# Shaping a minibinder for RuvC

A phenylalanine on one of the target's helices offers its ring to the binder, at a site that also takes in aliphatic side chains and a charged loop. The target is RuvC, the bacterial enzyme that cuts Holliday junctions.

Target sequence: MVIIGIDPGLNKLGFGLIKKDGKDFEVLDYGVIRPPSRYSFQNKLGYLHNELKKIFEKFNPEITVIEEIYVGKNLKVALKVGQVIGIAIGISFEKNTKIFLISPREVKKNIVGKGGATKEQVKFMVEKLLNIKDIKNFDESDGLAIALSYLYLEKNDLLHIR

Starting binder, 81 residues: MKSKEEKEAIKKVRKVIKEAPKEQNFKLALHFLVLVKFNGKEFPEYNKGLLEALLEIPESKFETKKEYKIVKKKAKELLAQ

Nothing here has been tested at the bench: all structures and effects on binding come from a model. Each design is compared with the working design, the best so far. Swapped residues belong to the binder, and their contact partners to the target.

## Tyrosine in place of Leu28

Leu28, on helix 2, rests against target Met125 and Leu129. How does an aromatic ring fare here?

Prediction: A large loss in silico. No reliable binding pose emerges, perhaps because tyrosine is too bulky for the space.

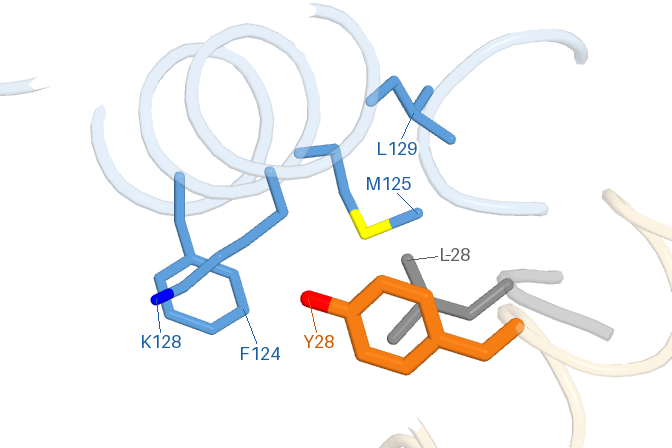
Tyrosine (orange) in place of Leu28 (gray), with target Met125 and Leu129 (blue). These views use one predicted model apiece and draw its polar contacts as dashes; the text follows the consensus of the predictions, so the two can differ.

## Tryptophan in place of Leu30

Leu30, also on helix 2, touches target Ile161. What does a larger side chain do?

Prediction: A predicted gain, and this becomes the working design. Trp30 reaches both Leu159 and Ile161, so its broad ring probably buries more nonpolar surface.

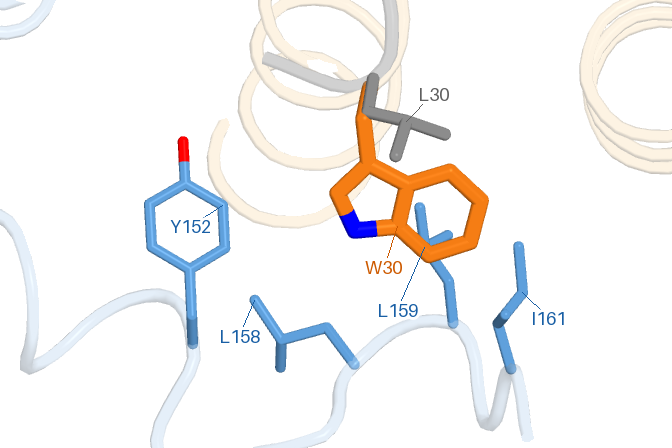
Tryptophan in place of Leu30, with target Leu159 and Ile161.

## Leucine in place of Lys27

From helix 2, Lys27 hydrogen-bonds to the backbone of target Asn110 and lies against Val112, Gly113 and Met125. What follows from removing its charge?

Prediction: The design underperforms badly in silico. Leucine keeps the other three partners but loses Asn110, and binder Val34 loses target Leu159. A flexible chain with a polar tip may better suit this stretch of backbone.

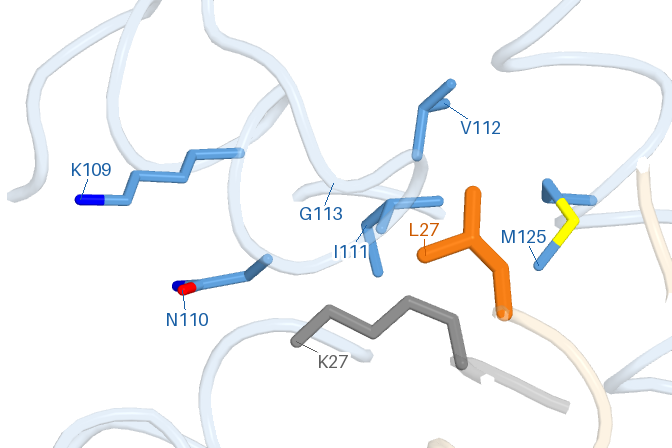
Leucine in place of Lys27, with target Asn110, Val112 and Gly113.

## Proline in place of Glu19, phenylalanine in place of Leu33 and Tyr46, isoleucine in place of Phe43

Glu19 (helix 1) pairs with target Lys128, and Leu33 (helix 2) grazes Leu159. Loop residue Phe43 covers Gly22 and Lys23, while Tyr46 (helix 3) hydrogen-bonds to Asp24. How does this less polar set compare?

Prediction: A large predicted loss, with no dependable pose. Removing a salt bridge and a hydroxyl could contribute, but no swap is isolated.

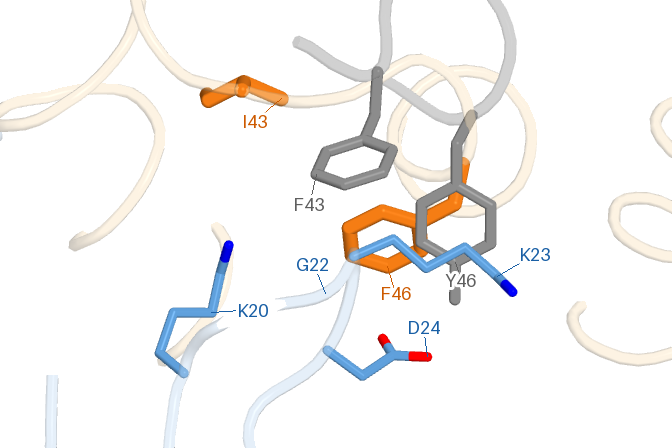
Phenylalanine in place of Tyr46 and isoleucine in place of Phe43, overlaid on the earlier pose, with target Lys23 and Asp24.

## Glutamate in place of Lys27, phenylalanine in place of Leu28, methionine in place of His31, tyrosine in place of Phe43

His31, on helix 2, touches target Leu129 and hydrogen-bonds to Tyr152. Lys27 meets Asn110, Leu28 meets Met125, and Phe43 meets Lys23. What is the combined effect?

Prediction: It falls far behind in silico and cannot be placed with confidence. Reversed charge, added bulk or a missing hydrogen bond might each be responsible.

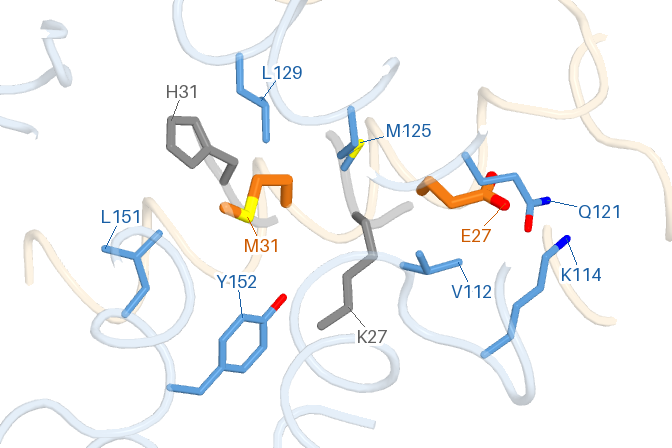
Glutamate in place of Lys27 and methionine in place of His31, with target Val112, Leu129 and Tyr152.

## Leucine in place of Lys12, serine in place of Phe38, phenylalanine in place of Asn39, lysine in place of Phe43

Lys12 (helix 1) forms a salt bridge with target Asp24. On helix 2, Phe38 touches Met1, Phe25 and Leu151, and Asn39 hydrogen-bonds to Lys20 and the Lys23 backbone. Phe43 also touches Lys23. What if polar and nonpolar roles are exchanged?

Prediction: The predicted loss is large and the pose uncertain. Together the swaps probably spoil the match to the target's charged loop and its neighbours.

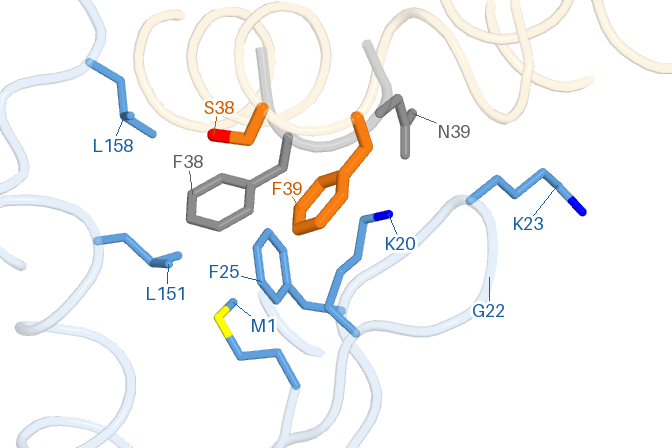
Serine in place of Phe38 and phenylalanine in place of Asn39, overlaid on the earlier pose, with target Lys20 and Phe25.

## Glutamine in place of His31

His31 contacts target Leu129 and Tyr152. How does another hydrogen-bonding side chain do?

Prediction: Glutamine greatly underperforms in silico, leaving no trustworthy pose. Histidine's compact ring may combine packing and bonding in a way a flexible amide cannot.

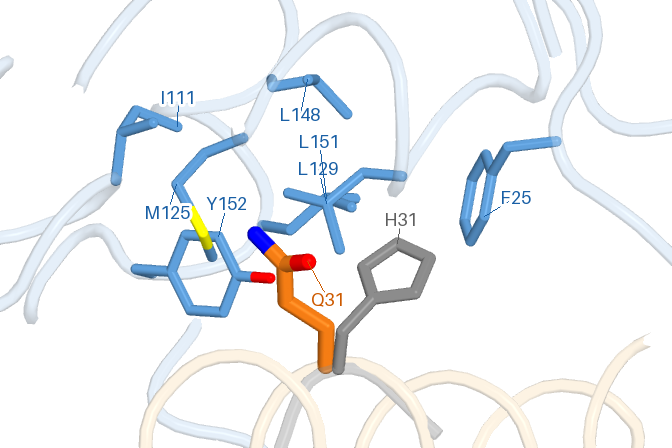
Glutamine in place of His31, overlaid on the earlier pose, with target Leu129 and Tyr152.

## Asparagine in place of Lys27, phenylalanine in place of Leu33, serine in place of Ile70, tyrosine in place of Leu78

Lys27 bonds to target Asn110, and Ile70 (helix 4) touches Ile161. Leu33 and Leu78 (helix 4) only brush Leu159. Where does this combination land?

Prediction: Far below the working design in silico. Without a credible pose, the contacts cannot say which swap matters.

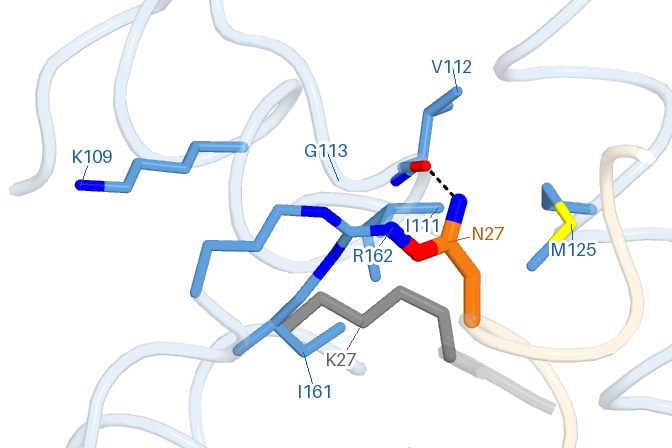
Asparagine in place of Lys27, with target Val112, Gly113 and Met125.

## Asparagine in place of Gln24, glutamine in place of Leu33, tyrosine in place of Phe38 and Phe43

Gln24 (helix 2) lies on target Phe124 and Met125. Leu33 skims Leu159, Phe38 meets Phe25, and Phe43 meets Gly22. What does added polarity bring?

Prediction: A steep predicted loss, with the pose unresolved. Burying polar groups against nonpolar surface may be costly, though the swaps cannot be separated.

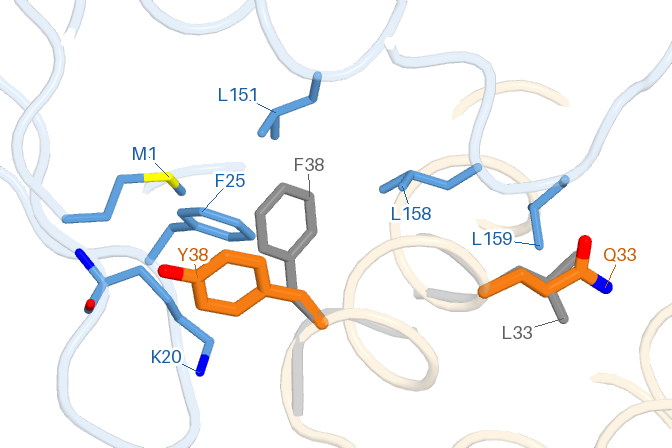
Tyrosine in place of Phe38 and glutamine in place of Leu33, overlaid on the earlier pose, with target Phe25 and Leu159.

## Leucine in place of Gln24

Gln24 sets a polar side chain against target Phe124 and Met125. How does a hydrocarbon compare?

Prediction: Leucine outperforms glutamine in silico and joins Trp30 in the working design. It keeps both partners and adds Gln121, and likely matches the oily ring and thioether better.

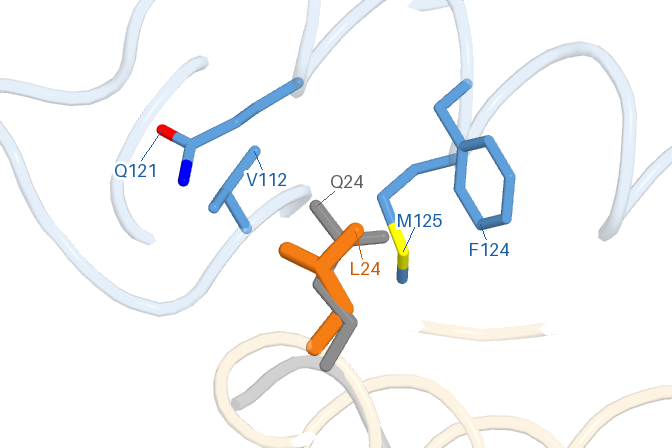
Leucine in place of Gln24, with target Gln121, Phe124 and Met125.

## Arginine in place of His31

His31 links target Leu129 and Tyr152. What happens with a long, positive side chain?

Prediction: A large predicted loss. Arginine gains a salt bridge to Asp24 and a hydrogen bond to the Leu129 backbone, but loses Tyr152, while binder Tyr46 loses target Asp24. The new bonds apparently do not repay those displaced.

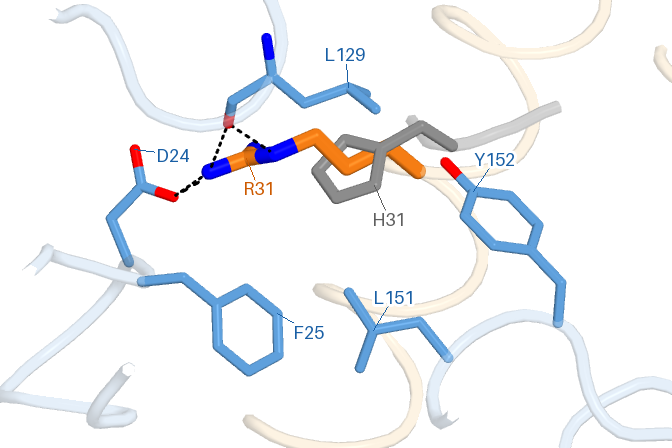
Arginine in place of His31, with target Asp24, Leu129 and Tyr152.

## Glutamate in place of Lys37

Lys37, on helix 2, leans on target Leu158. What does reversing its charge do?

Prediction: The design underperforms sharply in silico. Glu37 finds no lasting partner, and binder Tyr46 and Lys74 lose packing against target Asp24 and Leu159, respectively. Lysine's longer hydrocarbon stem may matter, but the contacts hardly explain so large a drop.

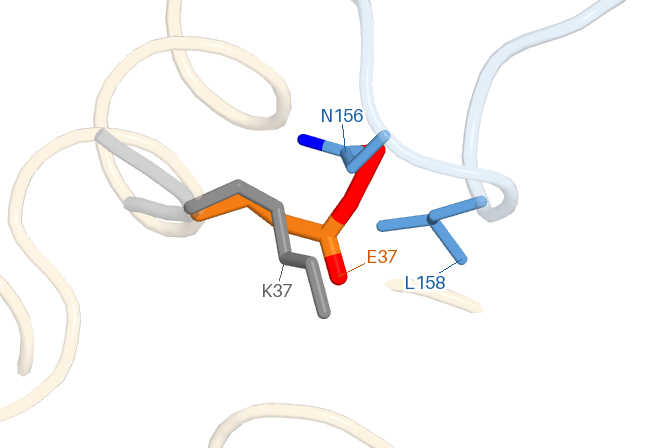
Glutamate in place of Lys37, with target Asn156 and Leu158.

## Histidine in place of Lys12, tryptophan in place of Glu19, leucine in place of Val34, threonine in place of Phe43

Lys12 and Glu19 form salt bridges with target Asp24 and Lys128. Val34 (helix 2) touches Tyr152 and Leu159, and Phe43 touches Gly22 and Lys23. How do these swaps fare?

Prediction: They bring a heavy predicted loss and no settled pose. Giving up both salt bridges is one plausible cause among several.

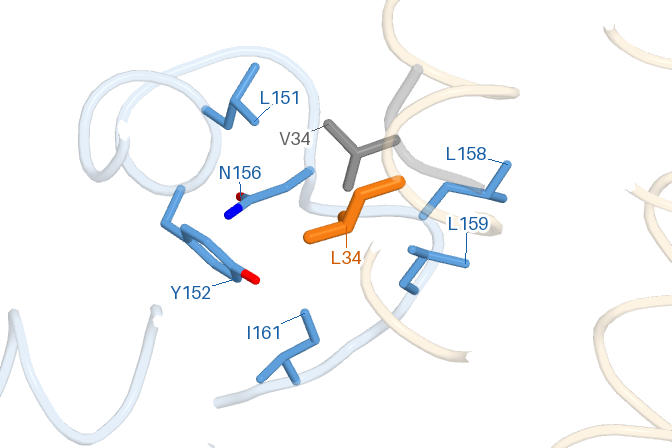
Leucine in place of Val34, with target Tyr152 and Leu159.

## Proline in place of Glu63

Glu63, in a loop, just reaches target Lys114. What does a rigid residue do there?

Prediction: Essentially no change in silico, and the swap is not kept. Pro63 makes no persistent contact, suggesting a peripheral position.

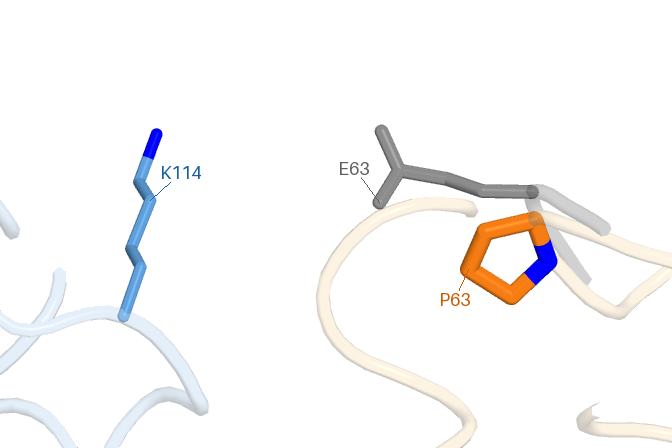
Proline in place of Glu63, with target Lys114.

## Arginine in place of Lys12, valine in place of Leu28, leucine in place of Phe38, tyrosine in place of Phe43

Lys12 pairs with target Asp24, and Leu28 touches Met125 and Leu129. Phe38 spans Met1, Lys20, Phe25, Leu151 and Leu158, while Phe43 covers Gly22 and Lys23. What is the net effect?

Prediction: A predicted gain, and all four enter the working design. Arg12 keeps Asp24 and hydrogen-bonds to the backbones of Lys128 and Leu129, while Tyr43 adds a bond to the Asp21 backbone. Val28 retains only Met125, and Leu38 only Phe25 and Leu158. Binder Lys27 loses its Asn110 bond, and binder Lys15 nears the like-charged target Lys133. The new hydrogen bonds may outweigh these costs, but no single swap can be credited.

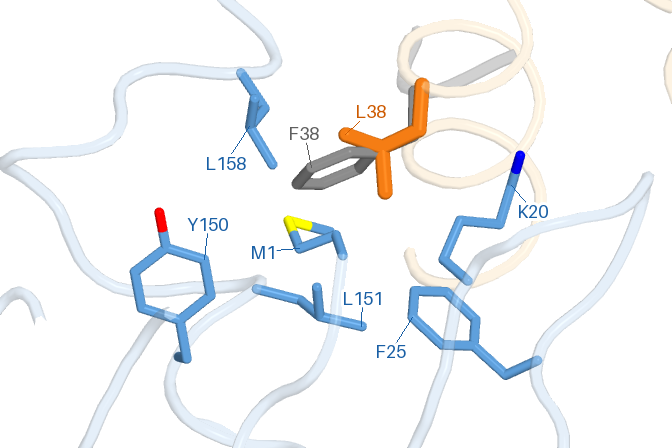
Leucine in place of Phe38, with target Phe25, Leu151 and Leu158.

## Glycine in place of Lys27

Lys27 now rests on target Val112 and Gly113. What if its side chain goes?

Prediction: A predicted loss, so lysine stays. Glycine only skims Met125 and Arg162, and despite new contacts elsewhere, binder Tyr43 loses its Asp21 bond. With the Asn110 bond already absent, lysine probably also contributes packing and helix stability.

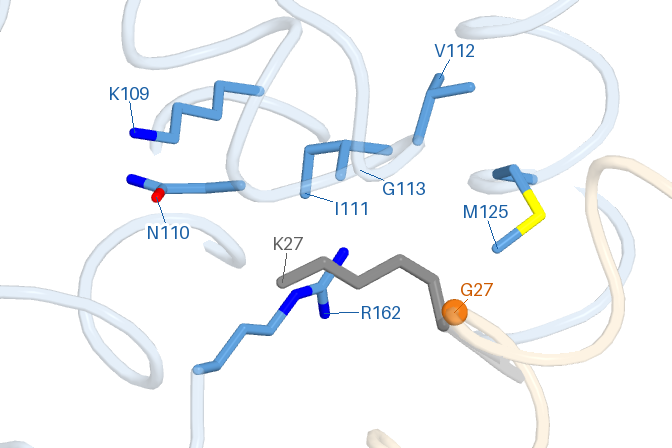
Glycine in place of Lys27, with target Val112, Gly113 and Met125.

## The resulting binder

The best design far outperforms the start in silico and has a confidently predicted interface. It carries Arg12, Leu24, Val28, Trp30, Leu38 and Tyr43.

Final sequence: MKSKEEKEAIKRVRKVIKEAPKELNFKVAWHFLVLVKLNGKEYPEYNKGLLEALLEIPESKFETKKEYKIVKKKAKELLAQ

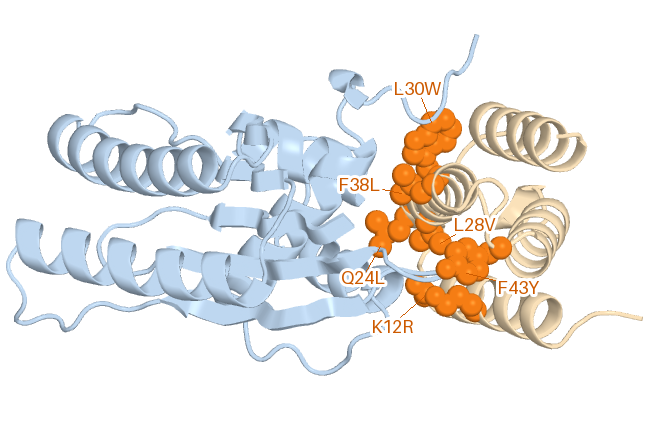
The final complex, with the target pale blue, the binder pale orange and changed side chains as orange spheres.

## What RuvC wants from a binder

The predictions favor a helix 2 with well-fitted nonpolar side chains. Single swaps support leucine at binder position 24, against target Phe124 and Met125, and tryptophan at 30, against Leu159 and Ile161. They also favor keeping binder His31, which bonds to target Tyr152, along with Lys27 and Lys37, although Lys37 is not among the final contacts.

Around that helix, binder Arg12, Asn39, Tyr43 and Tyr46 make polar contacts with the target stretch from Lys20 to Asp24, and binder Glu19 pairs with target Lys128. Arg12, Val28, Leu38 and Tyr43 are favored only as a set.

In the binder, the predictions argue against tyrosine's bulk at 28, leucine or glycine at 27, glutamine or arginine at 31, glutamate at 37, and combinations that strip away several polar contacts at once.